# Nanobody mutations at the interface with a Helicobacter DUF493 protein

The target was a DUF493 domain-containing protein from an unclassified Helicobacter.

Target sequence: MNDEKKIEYPCVWEYKIFTSDKDYVLKEIANLSSEIKILSSDRQSKNGKYTVIDTSLHVENEEERNSMFTKLRSLKEVHLVI

Starting nanobody, numbered sequentially along the chain: QVQLQESGGGLVQAGGSLRLSCAVSGSSVKGLQVDWYRQAPGKQRELVASLNSDGDTAYADSVKGRFTITRDNAKNTVYLQMNSLKPEDTAVYYCHATIIRDLEDLDPYHYWGQGTQVTVSS

Structure prediction before any mutation:
């Protein structure tokens, strides 16, 4: 049985981006979107291997949410987007 | 611990279809980011498709519109449906999973399958 999650739109969606090259990824995020907000860029995973960039984006629907996921996950040096 | 086992590879003619499976054991597939990578001889491994726990997907430009990644939670399995196959899709395809075990430490753990060969003949 599939887990069903009901998301009401429009909403502000958050993406946590795990990267090994913070400066490169921040630059690429700025190039991707003028609307995405950087909430934090200084958090690190406990083992120190990754910087976690916290972002938010106002999305009108699931298609917009997925479109931004696609762009972020496809960036070089991005290892995980949650 | 977490193990990934790919299946469904083989030889197929150009224009044909294959469905790859990645069976996950040792963890629920629901909480994972699951990716498909591929590597052709002499080339670097490349991301083909990604599916996160919220159901969002990403695809490489070279496969967009032809490949579809899906998840079956009841079978704890992720699939890669590959349609309109081209000889350029010939590669070993690898399933990869990332898990965050503790939201307070945010350490991602990575797991790889052994790979399955896909060969597309003209």
């Amino acid at each position: 049985m599939n887990d069903e999650k009901k998301i009401e739109y429009p909403c502000v969606w958050e993406y946590k981006i795990f990267t090994s090259d913070k400066d490169y990824v921040l630059k690429e995020i700025a190039n991707l979107s003028s609307e995405i907000k950087i909430l934090s860029s200084d958090r690190q995973s406990k083992n120190g291997k990754y910087t976690v960039i916290d972002t938010s984006l106002h999305v009108e629907n699931e298609e917009e949410r997925n479109s931004m996921f696609t762009k972020l996950r496809s960036l070089k040096e991005v290892h995980l987007v949650i | 611990q977490v193990q990934l086992q790919e299946s469904g590879g083989g030889l197929v003619q150009a224009g044909g279809s294959l469905r790859l499976s990645c069976a996950v054991s040792g963890s629920s597939v629901k909480g994972l980011q699951v990716d498909w990578y591929r590597q052709a001889p002499g080339k670097q491994r490349e991301l083909v498709a990604s599916l996160n726990s919220d159901g969002d997907t990403a695809y490489a430009d070279s496969v967009k519109g032809r490949f579809t990644i899906t998840r079956d939670n009841a079978k704890n399995t992720v699939y890669l449906q590959m349609n309109s196959l081209k000889p350029e899709d010939t590669a070993v395809y690898y399933c990869h999973a990332t898990i965050i075990r503790d939201l307070e430490d945010l350490d991602p753990y990575h797991y790889w399958g052994q790979g399955t060969q896909v060969t597309v003949s003209s």

All structures and binding outcomes described here were predicted from models of the interface rather than measured.

## CDR2 and the tip of CDR3

The first mutant, T57W+D105G, altered two nanobody loops. In CDR2, the backbone of T57 hydrogen-bonded to the target's helix at N66 and T70, while D105 in CDR3 lay against target K46 and shared a backbone hydrogen bond with it. Predicted binding was greatly reduced, so the starting design remained the template, the running best on which each mutant was built. The backbone bonds survived and W57 added contact with N66, but G105 lost the packing against K46. Glycine may have loosened the loop, although neither mutation was tested alone.

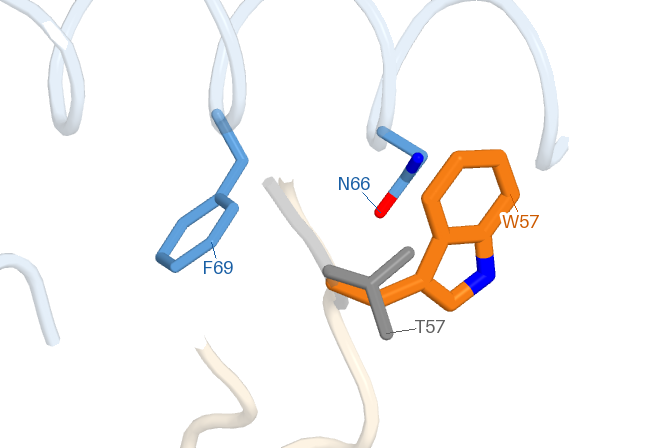
T57W near target N66 and F69, with the old side chain in gray, the new one in orange and target residues in blue. Only one of the repeated predictions is pictured each time, with dashes for its possible hydrogen bonds; a bond that most other predictions lack is treated as absent in the text.

D105E+L106K changed that same aspartate and the adjacent leucine, which rested on target F18, S45 and V52. The predicted effect was strongly negative. The complex could not be modelled reliably, leaving the new contacts unknown. A charged lysine would plausibly suit this largely hydrophobic patch poorly.

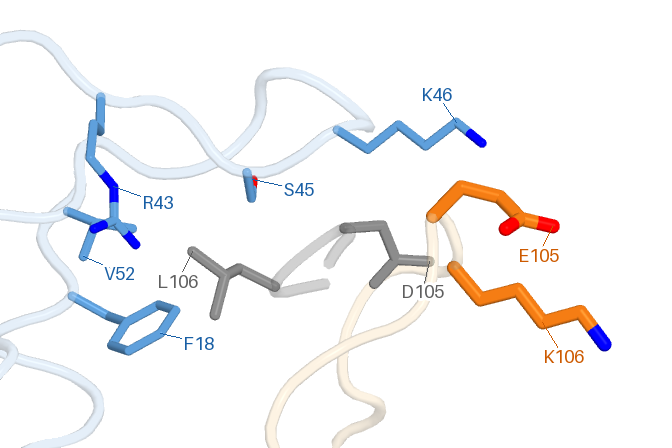
D105E+L106K overlaid on the template's pose, with target F18, R43, S45, K46 and V52.

D107N+P108L lay further along CDR3. D107 touched target K46 and N47 and hydrogen-bonded to their backbone, and P108 sat against target F18 and Y50. Predicted binding improved, and this mutant became the template. N107 kept the backbone bonds and added a hydrogen bond to N47, while L108 extended its packing to target L80. In CDR2, N52 gained a bond to the backbone of target V81, though D54 lost its bond to target R65 and D56 its packing on target N66. An amide able to both donate and accept hydrogen bonds, or the leucine's longer hydrophobic reach, could account for the gain.

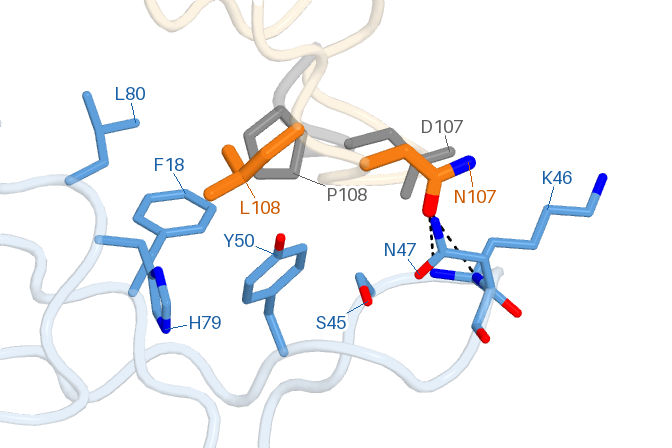
D107N+P108L among target F18, K46, N47, Y50 and L80.

## The flanks of CDR3

L103E replaced a CDR3 leucine that had no persistent contact with the target. Predicted binding was essentially unchanged, and the mutation was not carried forward. The glutamate also stayed clear of the target, which probably explains why so different a side chain was tolerated.

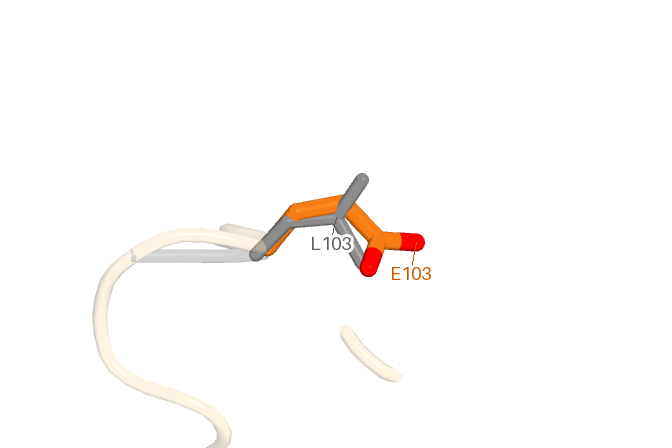
L103E, with no target residue near enough to be drawn.

H110W exchanged the histidine that hydrogen-bonded to Y50 in a target loop. Here the predicted effect was negative. The tryptophan only grazed Y50, suggesting that the larger ring gave up a well-placed polar contact without supplying useful packing.

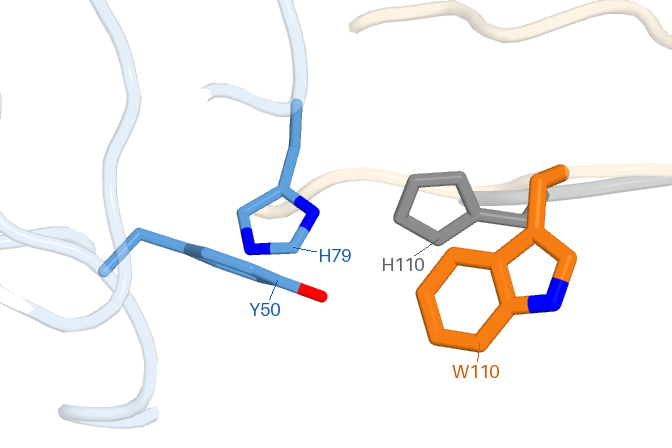
H110W beside target Y50 and H79.

Near the start of CDR3, T98W enlarged a residue that lay against L80 on a target strand. Predicted binding fell sharply, and no dependable binding geometry emerged. The space beside L80 may have been too tight for an indole ring.

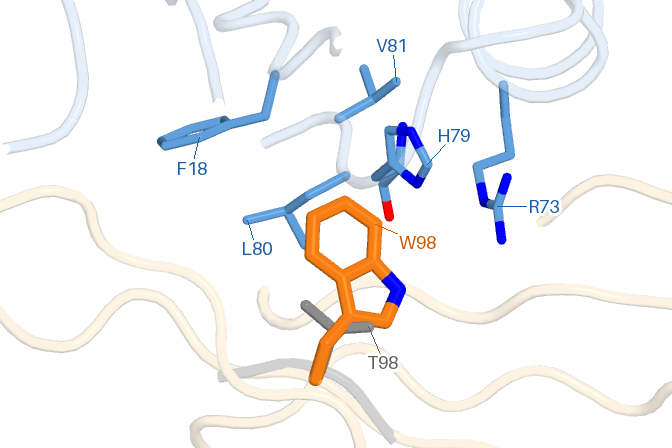
T98W superimposed on the template's pose, near target F18, R73, H79, L80 and V81.

## Around target R73, L80 and the K46 loop

S50D placed an acid in CDR2, where the serine had touched and hydrogen-bonded to R73 on the target's helix. The predicted effect was strongly negative, and the nanobody's placement became uncertain. Although aspartate often pairs well with arginine, R73 already formed a salt bridge with nanobody D35 and a hydrogen bond with framework Y37. A second carboxylate may have crowded this network or repelled D35.

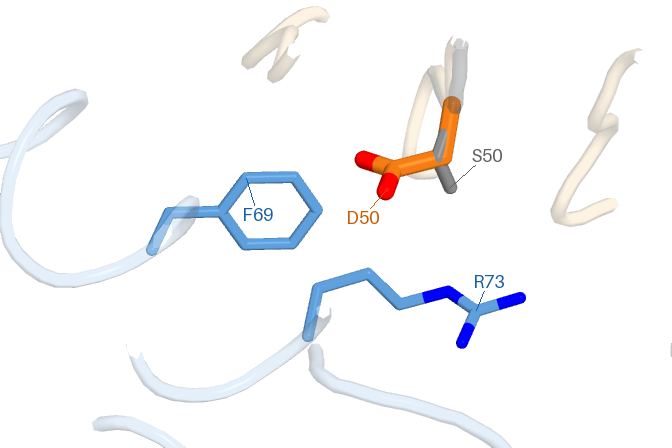
S50D laid onto the template's pose, with target F69 and R73.

T98R+N107S changed both the threonine against target L80 and the asparagine bonded to the target's K46–N47 loop. Predicted binding was much reduced, with no trustworthy model of the complex. Arginine could have been too large beside L80, as tryptophan seemed to be, and serine could have been too short to preserve the loop bonds. Their effects could not be separated.

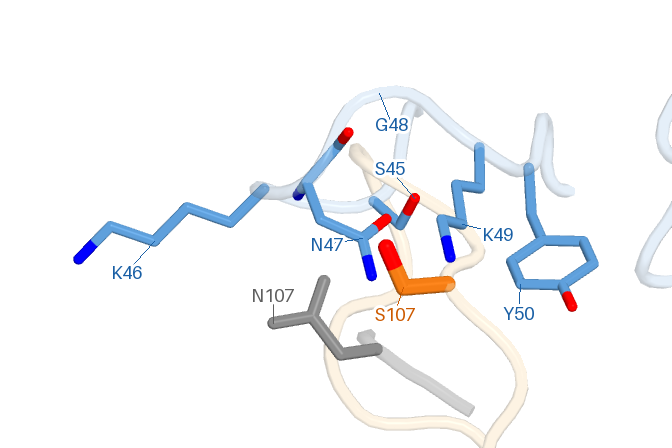
N107S on the template's pose, beside the target loop from S45 to Y50.

D35Y+D54Y replaced two nanobody aspartates. D35 in CDR1 made the salt bridge to target R73, whereas D54 in CDR2 by then only brushed target W13, R65 and I82. The predicted effect was large and negative, and the mutant could not be positioned with confidence. Loss of the salt bridge was a likelier cause than the change at the more peripheral position 54.

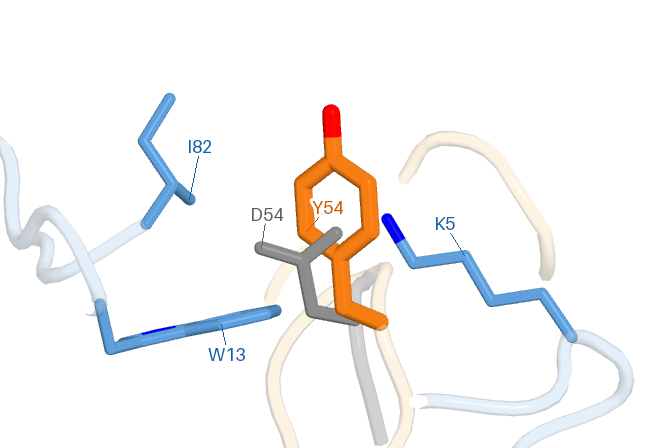
D54Y overlaid on the template's pose, near target K5, W13 and I82.

## The hydrophobic face at F18 and L80, and nearby R73

I100W+L106E altered two hydrophobic CDR3 residues. I100 contacted target F18 and L80, and L106 covered target F18, S45 and V52. Predicted binding was reduced. W100 left L80 and took over the leucine's patch, while E106 made only a backbone hydrogen bond with target K46. Nanobody D105 and N107 lost their bonds to K46, although nanobody R71 gained a salt bridge with target E4. The tryptophan seemed to compensate in part for the missing leucine, at the cost of rearranging the loop.

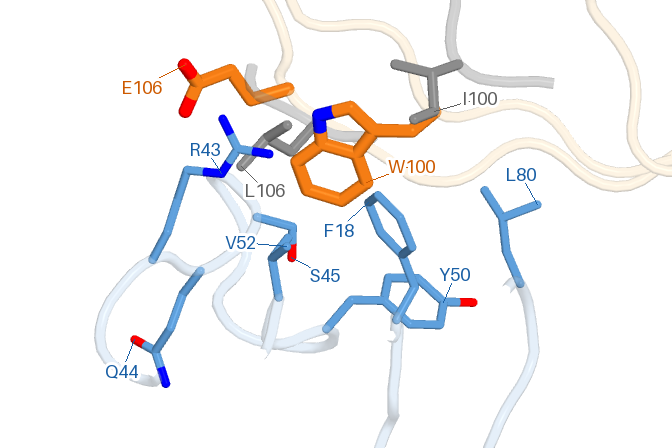
I100W+L106E with target F18, S45, V52 and L80.

T98F put a phenyl ring in place of the threonine next to target L80. Predicted binding dropped steeply, and the model gave no reliable arrangement of the two proteins. Together with the tryptophan and arginine mutants, this suggested a limit on size at position 98, even for a hydrophobic side chain facing a leucine.

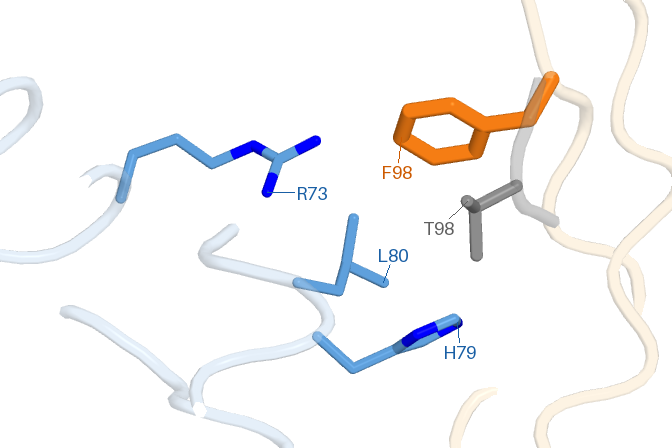
T98F near target R73, H79 and L80.

D35Y was next tested alone, removing the nanobody's salt bridge to target R73. The predicted effect was strongly negative, and the binding mode was unresolved. This mutation was therefore sufficient to explain the earlier result with D35Y+D54Y. The lost charge and the added bulk may both have contributed.

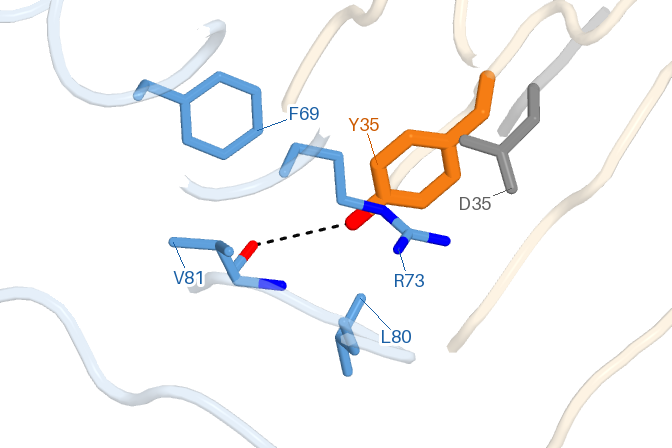
D35Y with target F69, R73, L80 and V81.

## Contacts with target R65 and F18

D56V+L106V introduced a valine into each of two loops. D56 in CDR2 had formed a salt bridge with target R65 and leaned on target F69, while L106 occupied the patch of F18, S45 and V52. Predicted binding was greatly reduced. V56 touched target N66 and F69 but could not pair with R65, and V106 retained only F18. Despite some added packing by nanobody N107 and H110, Y37 lost its hydrogen bond to target R73, and Q33 and N52 lost theirs to the backbone of target V81. The disturbance thus appeared to spread beyond the mutated sites.

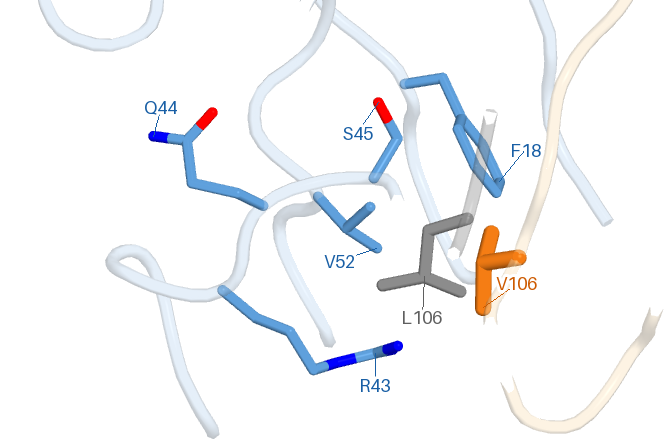
L106V facing target F18, R43, Q44, S45 and V52.

The single mutant L106V shortened the leucine on target F18, S45 and V52 while leaving D56 intact. Its predicted effect was strongly negative as well. The valine kept those neighbours and also touched target R43 and Q44, but nanobody D105 and N107 lost their hydrogen bonds to the backbone of the K46–N47 loop. Leucine probably held CDR3 in register for those bonds, something the wider set of contacts did not replace.

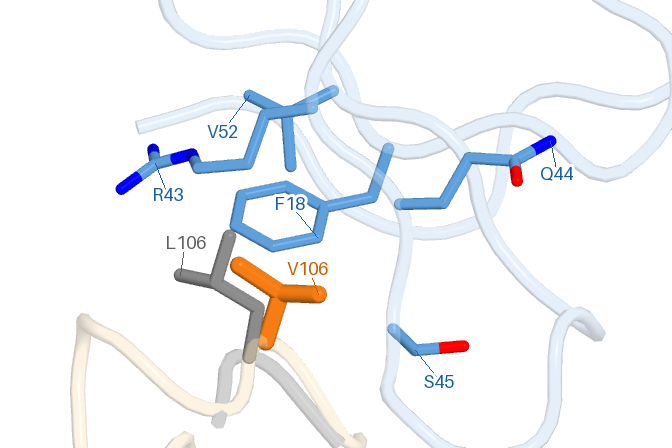
L106V alone, with target F18, R43, Q44, S45 and V52.

D56F+L108P replaced the aspartate paired with target R65 and restored the original proline where leucine contacted target F18, Y50 and L80. Predicted binding was reduced. F56 spread over target E62, R65, N66 and F69, and P108 kept the leucine's partners. However, the salt bridge was gone, as were the bonds from nanobody Q33 and N52 to target V81 and one from N107 to target N47. The extra packing apparently did not offset these losses, though neither mutation could be singled out.

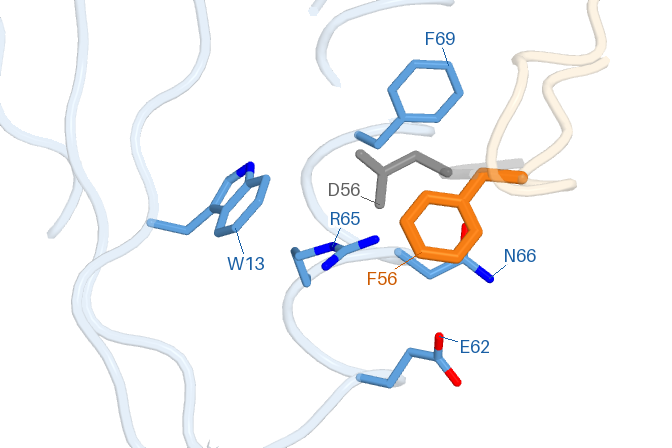
D56F against target W13, E62, R65, N66 and F69.

## The target helix and adjoining strands

T57I changed a CDR2 threonine whose backbone, in this template, hydrogen-bonded to target T70. The predicted effect was positive, and the mutant became the new template. The backbone of I57 bonded to target N66 instead, a shift that did not by itself explain the gain. Isoleucine keeps threonine's β-branching, which the earlier tryptophan lacked, and may have favored a suitable backbone shape.

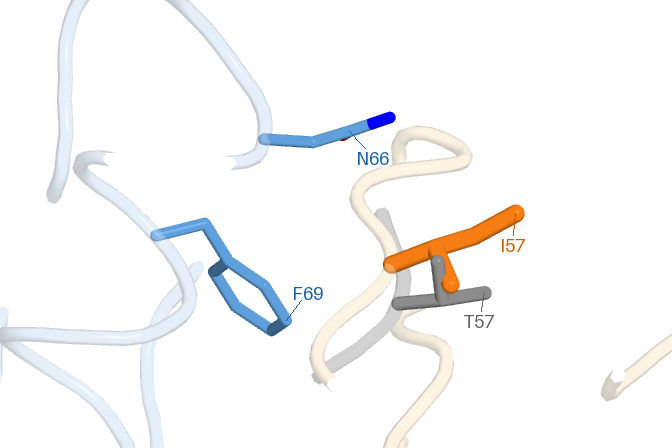
T57I beside target N66 and F69.

D56W replaced the neighbouring aspartate, which now hydrogen-bonded to target W13 in addition to pairing with R65 and touching F69. Predicted binding was much reduced. The tryptophan lay against the same target residues but made neither polar interaction. Nanobody Q33 and Y37 also lost their bonds to target V81 and R73, and A58 lost contact with target F69. As with valine and phenylalanine, hydrophobic contact seemed a poor substitute for the carboxylate.

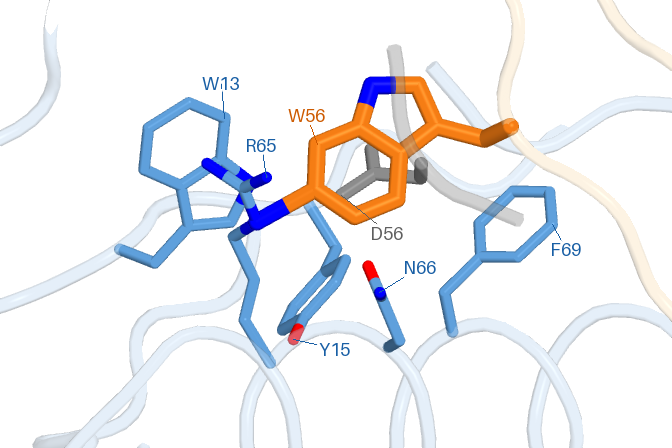
D56W among target W13, Y15, R65, N66 and F69.

L108Q made a polar residue of the CDR3 leucine nestled against target F18, Y50 and L80. The predicted effect was strongly negative, and no credible complex was obtained. Burying an amide there would probably be costly, whereas both leucine and proline had offered a nonpolar surface.

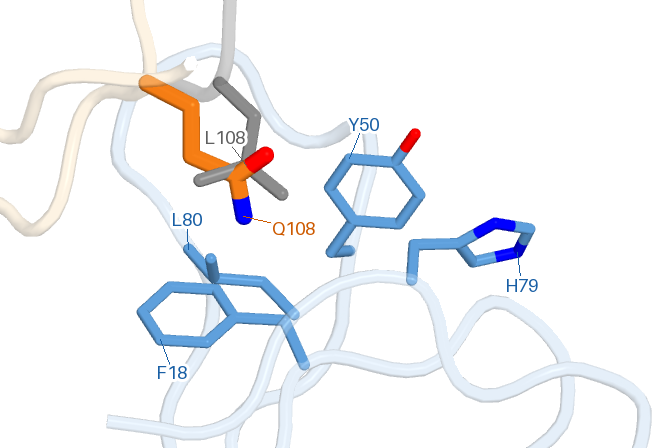
L108Q superimposed on the template's pose, with target F18, Y50, H79 and L80.

D54N neutralized the CDR2 aspartate that made only glancing contact with target W13, R65 and I82. Predicted binding improved, and the mutation was kept. The asparagine touched the same residues just as lightly, so the contacts offered no explanation. Removing a charge that had no firm partner may have helped.

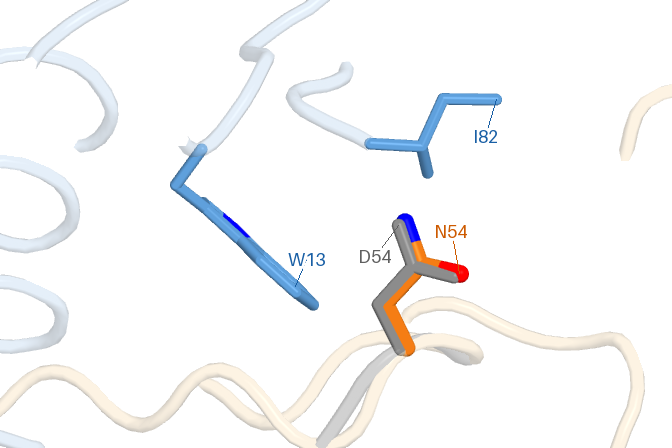
D54N near target W13 and I82.

## The complete interface

The best design overall carried D54N+T57I+D107N+P108L. Its predicted binding was greatly improved over the starting nanobody, and its interface was modelled with confidence.

Final nanobody sequence: QVQLQESGGGLVQAGGSLRLSCAVSGSSVKGLQVDWYRQAPGKQRELVASLNSNGDIAYADSVKGRFTITRDNAKNTVYLQMNSLKPEDTAVYYCHATIIRDLEDLNLYHYWGQGTQVTVSS

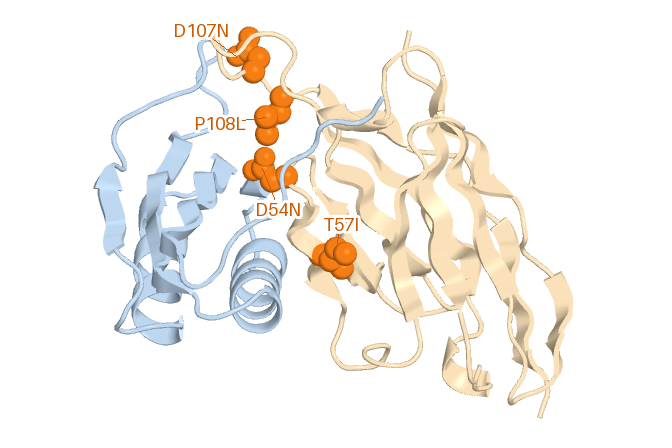
The whole final complex, with the target in pale blue, the nanobody in pale orange and side chains that differ from the start as orange spheres.

On the target's helix, the predictions favored precise polar pairing. Target R73 was held by nanobody D35, Y37 and S50, and target R65 and W13 by the carboxylate of D56. Nearby, a neutral amide was preferred at nanobody position 54 and isoleucine at 57, while Q33 and N52 bonded to the backbone of target V81.

On the face formed by target F18, Y50 and L80, the predictions favored moderately sized aliphatic residues, namely I100, L106 and L108, with a small threonine at 98. At its edge, nanobody D105 and N107 bonded to the target's K46–N47 loop and H110 to Y50, whereas position 103 tolerated a charge.

The predictions argued against bulky residues at nanobody positions 35, 98 and 110, an extra acid at 50 and hydrophobic replacements at 56. They also disfavored shortening or charging L106 and making position 108 polar. Added packing tended not to help when it came at the expense of an existing salt bridge or backbone hydrogen bond.